# Designing a nanobody against ribosomal protein uL24

The target is uL24, a protein of the large ribosomal subunit. Its binding site combines a strand surface, bearing R90, L92 and V98, with loops that include the acidic E80 and D94 and the stretch from C104 to K110.

Target sequence: MSRLETPIRKNDNVLVTTGKDRGKRGRVLKVDPGKNRLVVEGVNFVSRHTKPNPGKNIKGGIAKREAGLHASNVQLVCPECGKPTRIGHRLLGDGRKVRICRKCEGVVDK

Starting nanobody: DVQLQASGGGSVQAGGSLRLSCVASQNISDFNNLGWYRQVPGSQRERVALIYYQYLLYAGSVEGRFTISRDNAKNSIYLQMNNLKPEDSAVYYCRASSDTPYWGQGTQVTVSS

Predicted starting complex, target first:
């Protein structure tokens, strides 16, 4: 299973910790493990120019959408305690591993 | 919405026992993460005991002394607290979640030396 180096996954809530969007929170829409990047809803908008391609039924234009952020620039917002946190892990009795909030020690995984 | 009502707190001498109860307004079988947290004023809330799917997780400081359990027929979660120590004094909160977390109001536990 592909993962970021930081154990953040799609649909986690994160806090942006650096850059122009510092202090913003949002849900992770997509992860790119190969580049250690992720896309956060409402963060890092850029304009995209899409060329027309009638052969694929694509109309051209300019659209704004979220661009990727490096995973080191975000921190998980714990669904248990609501605080931004580093992520720990714990092995369950059958050897499965779950993510643990390092602040409240609650289980982050659903 | 789901309501959780915690009870069973009180004052007790060190070495004593208390049993906390938490009654949910809907079937607790709908939740995969059930448990108890505690908080001392000025500190962050910490996990005491959880039922996560079929797994039981305890804080190291309470392992062997506290036991979490559930009764699906009564929509209730319990925390049996034995051999209580002054450092166990806190407000205890029950919690239930699957997609959305729900918290109880809390019940005060005070342990005197």
């Amino acid at each position: 299973m592909s993962r970021l180096e930081t154990p953040i996954r799609k649909n986690d809530n994160v806090l942006v910790t650096t850059g122009k969007d510092r202090g913003k929170r949002g849900r992770v829409l997509k992860v790119d493990p190969g580049k250690n990047r992720l896309v956060v809803e409402g963060v890092n908008f850029v304009s995209r120019h899409t060329k027309p391609n009638p052969g694929k039924n694509i109309k051209g234009g300019i659209a704004k959408r979220e661009a990727g952020l490096h995973a080191s620039n975000v921190q998980l917002v714990c669904p248990e305690c609501g605080k931004p946190t580093r992520i720990g892990h714990r092995l369950l009795g059958d050897g499965r591993k779950v993510r643990i909030c390092r602040k409240c020690e609650g289980v982050v995984d659903k | 919405d789901v309501q959780l009502q915690a009870s069973g707190g009180g004052s007790v001498q060190a070495g004593g026992s208390l049993r906390l109860s938490c009654v949910a307004s809907q079937n607790i079988s709908d939740f995969n993460n059930l448990g108890w947290y505690r908080q001392v004023p000025g500190s962050q809330r910490e996990r005491v005991a959880l039922i996560y799917y079929q797994y039981l997780l305890y804080a190291g400081s309470v392992e062997g002394r506290f036991t979490i359990s559930r009764d699906n027929a009564k929509n209730s979660i319990y925390l049996q607290m034995n051999n209580l120590k002054p450092e166990d004094s806190a407000v205890y909160y029950c919690r239930a979640s699957s997609d959305t977390p729900y918290w109880g109001q809390g019940t005060q536990v005070t342990v005197s030396s």

Numbering runs sequentially along each chain, without an antibody scheme. All structures and binding effects come from computer models, not measurements. Each mutant is made from, and compared with, the baseline, meaning the best design so far.

In the starting model, the binder's CDR2 residues Y52, Y55 and L57 cover the target's strand surface. Binder R95, in CDR3, forms a salt bridge with target E80, while framework residues Y37 and R47 meet the loop around target C104.

## 1. Positions 55 and 57

With Y to F at position 55 and L to E at 57, both in CDR2, the binder is predicted to bind the target far less avidly. No reliable pose emerges. Phenylalanine lacks the hydroxyl with which Y55 can hydrogen-bond to target D94, and glutamate replaces a leucine resting against target R90. Either change could be responsible.

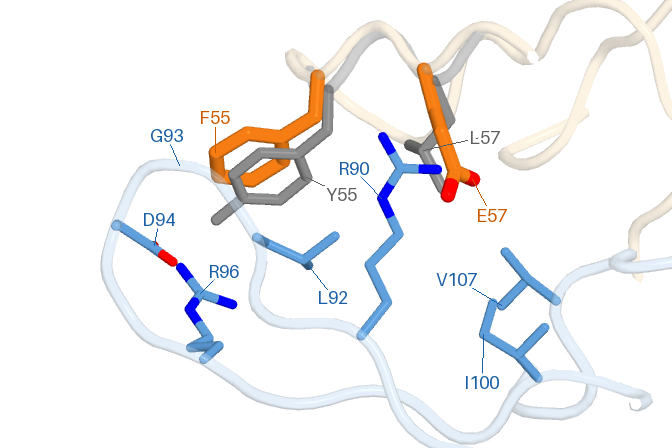
Y to F at 55 and L to E at 57, overlaid on the earlier pose near target R90, L92 and D94, with old side chains gray, new ones orange and target residues blue. Only one of the repeated predictions is pictured each time, with dashes for its possible hydrogen bonds; the text counts only contacts that most of the models share.

## 2. Positions 57, 58, 98 and 99

Taken together, L to V at position 57, Y to F at 58, S to Q at 98 and D to S at 99 appear to disfavor predicted binding strongly. The model cannot place this mutant convincingly. In the baseline, L57 lies against target R90 and the D99 backbone bonds to target K110, while Y58 and S98 are peripheral. The shorter valine may fall short of R90.

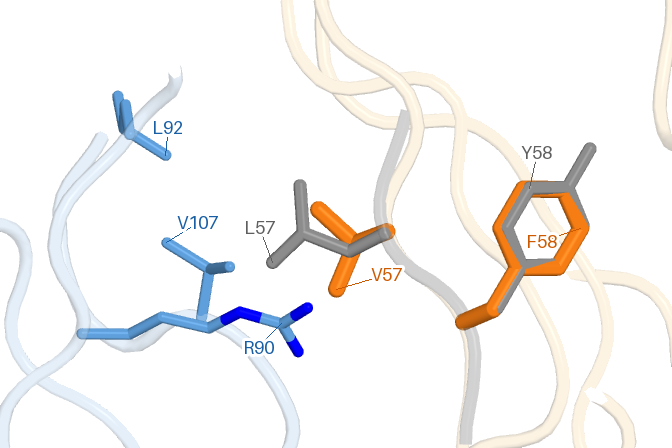
L to V at 57 and Y to F at 58, overlaid on the earlier pose near target R90 and L92.

## 3. Positions 53 and 55

In silico, swapping Y to W at position 53 and Y to M at 55 lowers affinity sharply, leaving no dependable pose. Binder Y53 lies along target K110 and bonds to its backbone, which a bulkier ring might disturb. Methionine is a poor substitute for Y55 as a donor to target D94.

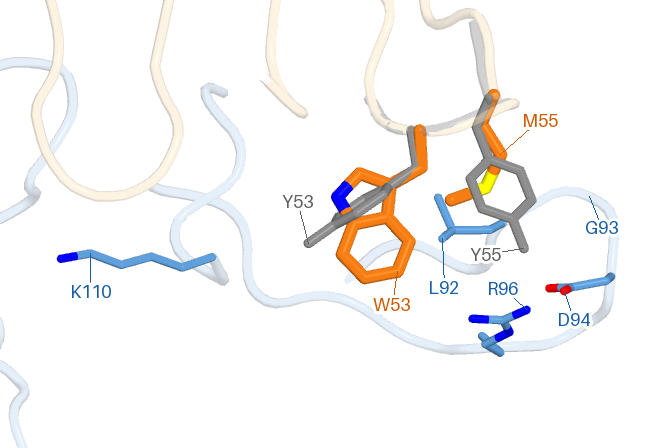
Y to W at 53 and Y to M at 55, overlaid on the earlier pose near target D94 and K110.

## 4. Positions 33, 53, 55 and 58

With N to V at position 33, Y to M at 53, Y to K at 55 and Y to N at 58, the binder is expected to bind far more weakly. Its placement is uncertain. N33, in CDR1, and Y58 only graze the target, so suspicion falls on the loss of the rings against target K110 and L92.

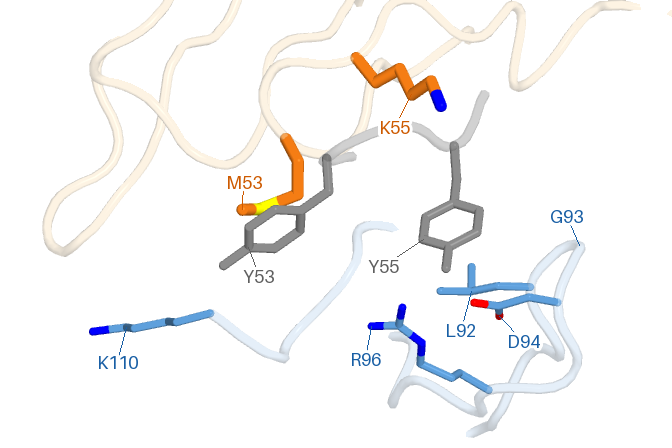
Y to M at 53 and Y to K at 55, overlaid on the earlier pose near target L92, D94 and K110.

## 5. Positions 55 and 101

As a pair, Y to R at position 55 and P to Y at 101 appear to disfavor modelled binding heavily. Again the pose is unresolved. Arginine could in principle pair with target D94, but may cover L92 less well than tyrosine. The other swap puts a large ring where CDR3 only brushes target P79.

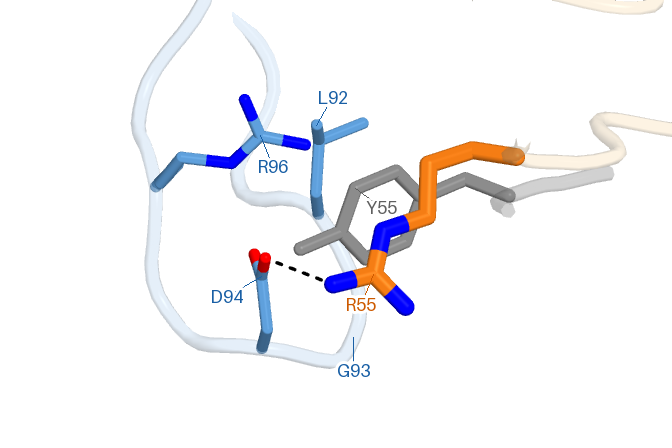
Y to R at 55, near target L92, D94 and R96.

## 6. Positions 58 and 101

In silico, Y to F at position 58 with P to L at 101 improves affinity, and this mutant becomes the baseline. The F58 backbone now bonds to target R90. L101 settles against target E80, while binder R95 stops packing there. Leucine plausibly suits the nonpolar stem of the glutamate, although neither swap is tested alone.

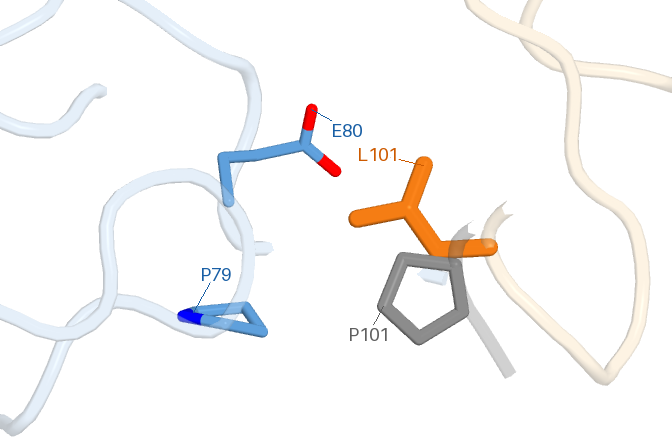
P to L at 101, near target P79 and E80.

## 7. Positions 33 and 98

With N to M at position 33 and S to M at 98, the binder is predicted to bind much less avidly. No credible pose is found. N33 only skims target E80 and V107, and S98 skims K110, so lost contacts explain little. The longer, nonpolar side chains may crowd this charged region.

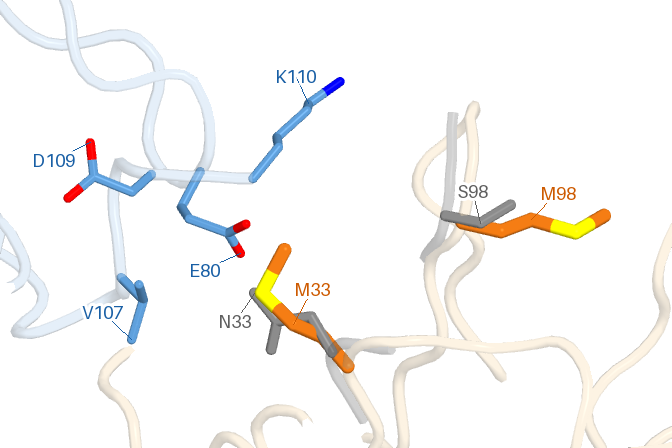
N to M at 33 and S to M at 98, near target E80, V107 and K110.

## 8. Positions 33, 52, 53 and 100

Taken together, N to Q at position 33, Y to W at 52, Y to K at 53 and T to R at 100 appear to favor predicted binding, and all enter the baseline. The longer Q33 lies against target E80 and V107, bonding to E80 and the V107 backbone. W52 keeps the tyrosine's contacts with target L92, V98 and V107 and extends to R96 and D109. K53 makes only glancing contact, and R100 nothing lasting.

Elsewhere in the binder, S97 gains a bond to E80, L101 reaches C81, Y37 trades E80 for the C104 backbone, and Q44 loses its bonds to K83 and K103. The added reach at 33 and 52 is a likely, but unproven, source of the gain.

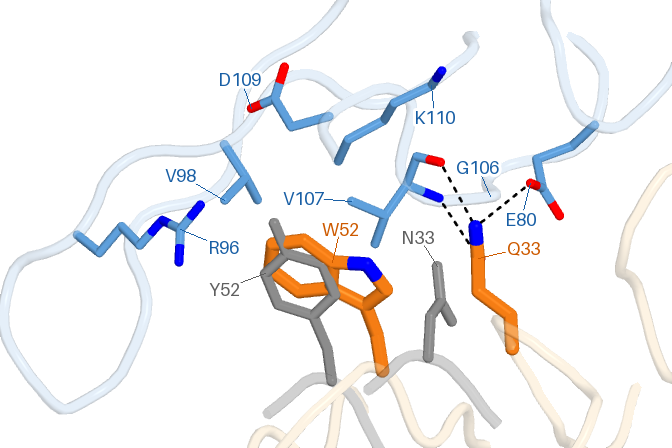
N to Q at 33 and Y to W at 52, near target E80, R96, V98 and V107.

## 9. Positions 33, 50, 95 and 101

In silico, affinity falls steeply with Q to L at position 33, L to E at 50, R to W at 95 and L to G at 101. The mutant has no trustworthy pose. The swaps remove the Q33 amide, the R95 charge and the L101 side chain, all of which engage target E80. They also put an acid near target E105.

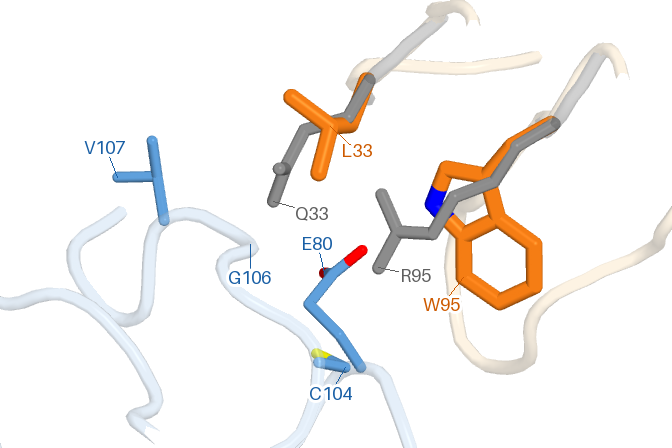
Q to L at 33 and R to W at 95, overlaid on the earlier pose near target E80 and V107.

## 10. Position 99

With D to G at position 99, the binder is predicted to bind more avidly, so this swap joins the baseline. By now D99 has no stable partner, and glycine merely brushes target P79 and E80. Binder N32 takes over from Q33 in bonding to E80, Q33 reaches G106, and R95 bonds to the C104 backbone. The benefit therefore seems indirect: a flexible, uncharged residue may let CDR3 settle around the acidic E80.

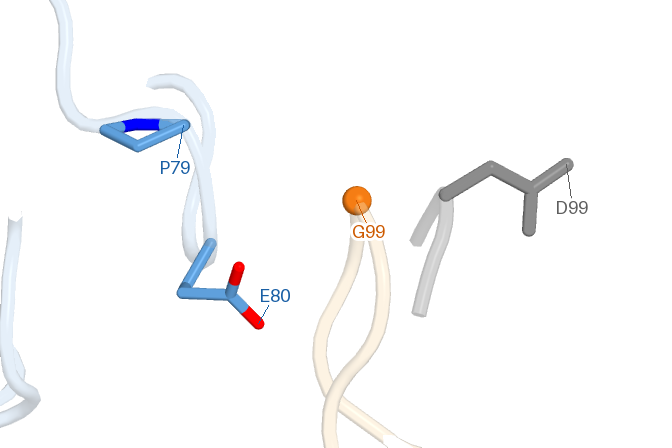
D to G at 99, near target P79 and E80.

## 11. Positions 58 and 101

Together, F to Y at position 58 and L to Y at 101 appear to disfavor computed binding markedly. Y58 makes a backbone bond to target R90, and Y101 covers E80 and C81 as leucine does. However, binder N32 and R100 lose their bonds to E80, R95 loses C104, and K53 approaches the like-charged target R96. The larger ring at 101 may displace its neighbors.

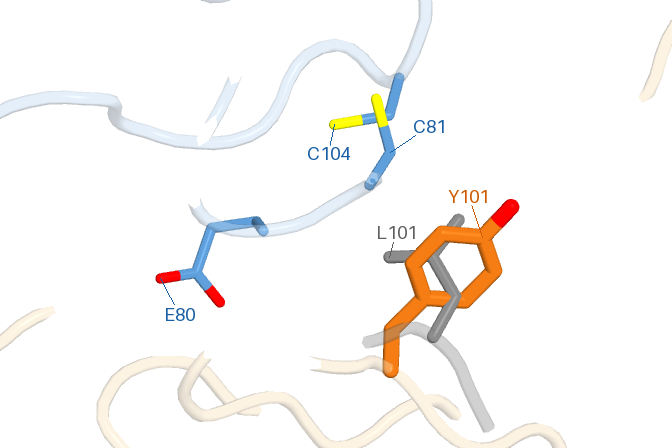
L to Y at 101, near target E80, C81 and C104.

## 12. Positions 53 and 55

In silico, K to D at position 53 with Y to I at 55 reduces affinity drastically, and the model settles on no clear pose. In the current baseline, K53 bonds to the backbone of target K110. Aspartate cannot donate such a bond, and isoleucine offers target D94 no polar partner.

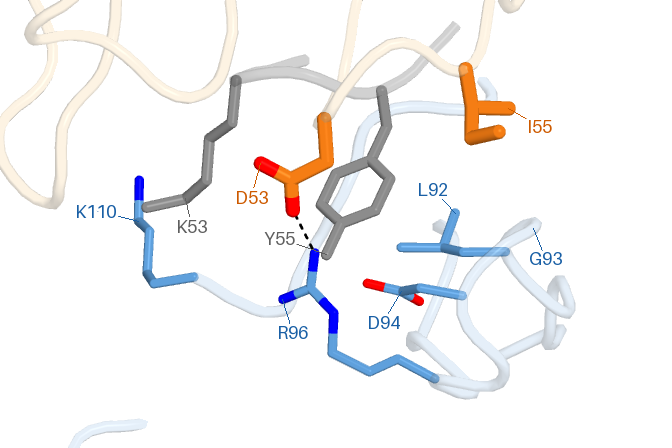
K to D at 53 and Y to I at 55, near target D94 and K110.

## 13. Positions 55, 58, 98 and 99

With Y to F at position 55, F to T at 58, S to R at 98 and G to P at 99, the binder is expected to bind less avidly. F55 still covers target L92 and D94 but loses the hydrogen bond. The backbone bonds from positions 98 and 100 to target E80 disappear, as does that from R95 to C104, perhaps because proline stiffens CDR3. New bonds from binder T58 to R90, Q33 to E80 and Y37 to E105 do not seem to compensate.

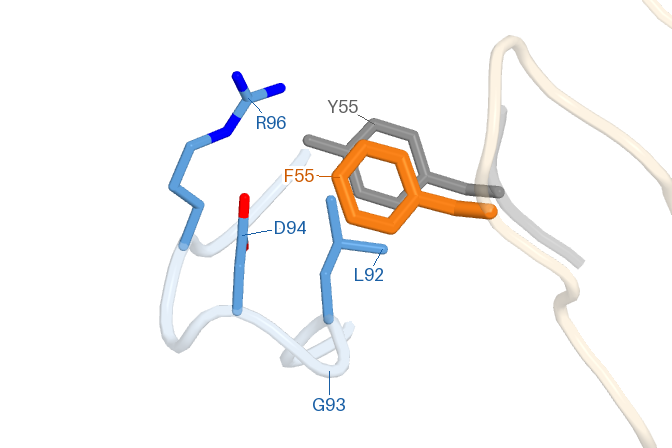
Y to F at 55, near target L92 and D94.

## 14. Position 95

Taken on its own, R to V at position 95 appears to disfavor predicted binding. Valine cannot replace the arginine's bond to the target C104 backbone, and binder Q33 stops packing against E80. The mutant ranks lower even though W52 regains L92 and L101 gains a backbone bond to E80.

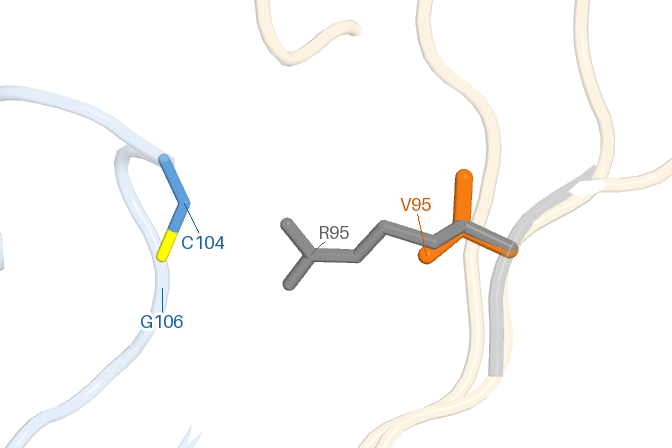
R to V at 95, near target C104 and G106.

## 15. Positions 97 and 100

In silico, S to Y at position 97 with R to K at 100 weakens affinity greatly. Y97 lies against target P79 and E80 but lacks the serine's hydrogen bond, and K100 loses the backbone bond to E80. Binder N32 also releases E80, while Q33 bonds to it and R95 regains its salt bridge. A bulky ring may disrupt the close fit around this glutamate.

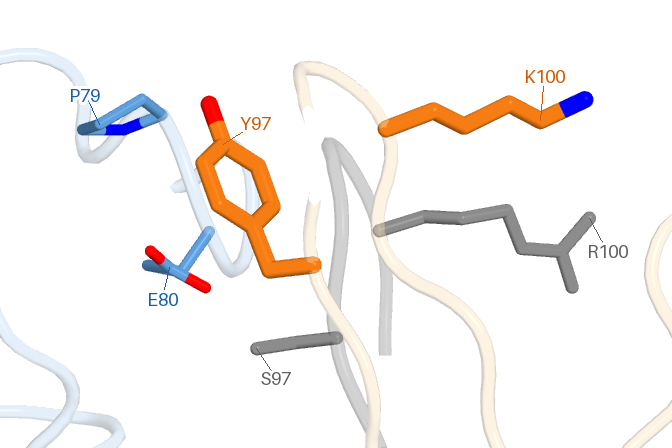
S to Y at 97 and R to K at 100, near target P79 and E80.

## 16. Position 95

With R to S at position 95, the binder is predicted to bind less avidly. The bond to the target C104 backbone vanishes, and binder W52 slips off D109. Since polar serine and nonpolar valine both lose ground, the position probably needs arginine's reach and hydrogen-bond donors.

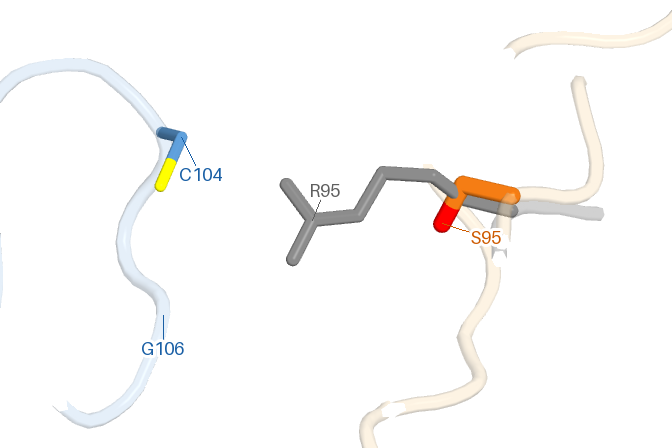
R to S at 95, near target C104 and G106.

## 17. Positions 33, 50, 55 and 98

Taken together, Q to I at position 33, L to M at 50, Y to F at 55 and S to G at 98 appear to disfavor modelled binding strongly. I33 and F55 preserve their packing but lose hydrogen bonds to the target V107 backbone and D94, respectively. M50 stays marginal, and the backbone bonds from 98 and 100 to E80 disappear. Shape alone seems insufficient here.

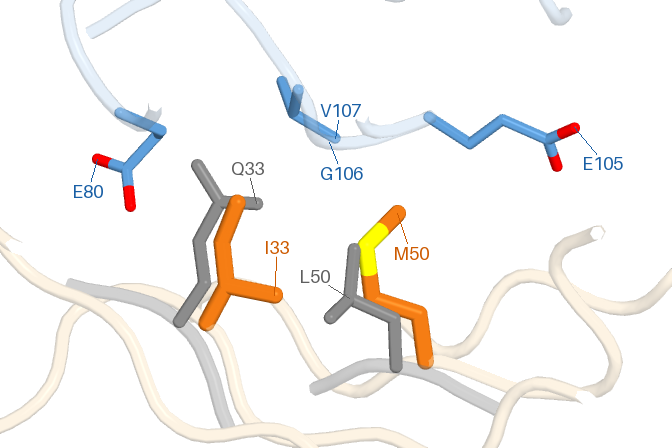
Q to I at 33 and L to M at 50, near target E80, G106 and V107.

## The final design

The best design is mutant 10, which retains Q33, W52, K53, F58, G99, R100 and L101 from its successive swaps. It is predicted to bind far better than the starting nanobody, with moderate confidence in the modelled interface.

Final nanobody: DVQLQASGGGSVQAGGSLRLSCVASQNISDFNQLGWYRQVPGSQRERVALIWKQYLLFAGSVEGRFTISRDNAKNSIYLQMNNLKPEDSAVYYCRASSGRLYWGQGTQVTVSS

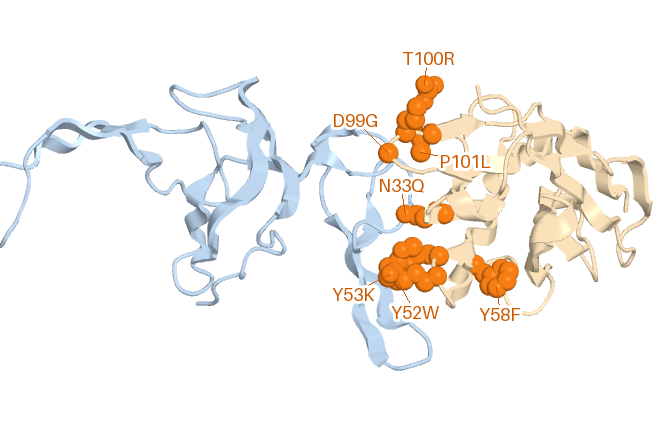
The final complex, with the target pale blue, the binder pale orange and side chains that differ from the start as orange spheres.

## What the target wants

On the strand surface, the predictions favor a broad aromatic at binder position 52, over target V98 and V107, and leucine at 57, against R90 and L92. They also favor tyrosine at 55, which covers L92 while bonding to D94. Every mutant lacking it fares worse, though always alongside other swaps.

Around target E80, they favor hydrogen bonds from N32, a small S97 and the CDR3 backbone, with leucine packing at 101. Glutamine at 33, lysine at 53, arginine at 95 and framework Y37 and R47 bond to the target backbone between C104 and K110. The preferences for glycine at 99 and arginine at 95 are the best supported, because single swaps isolate them.

The predictions argue against shortening R95 and, less conclusively, against bulky rings at 97 or 101 and purely nonpolar replacements at 33 or 55.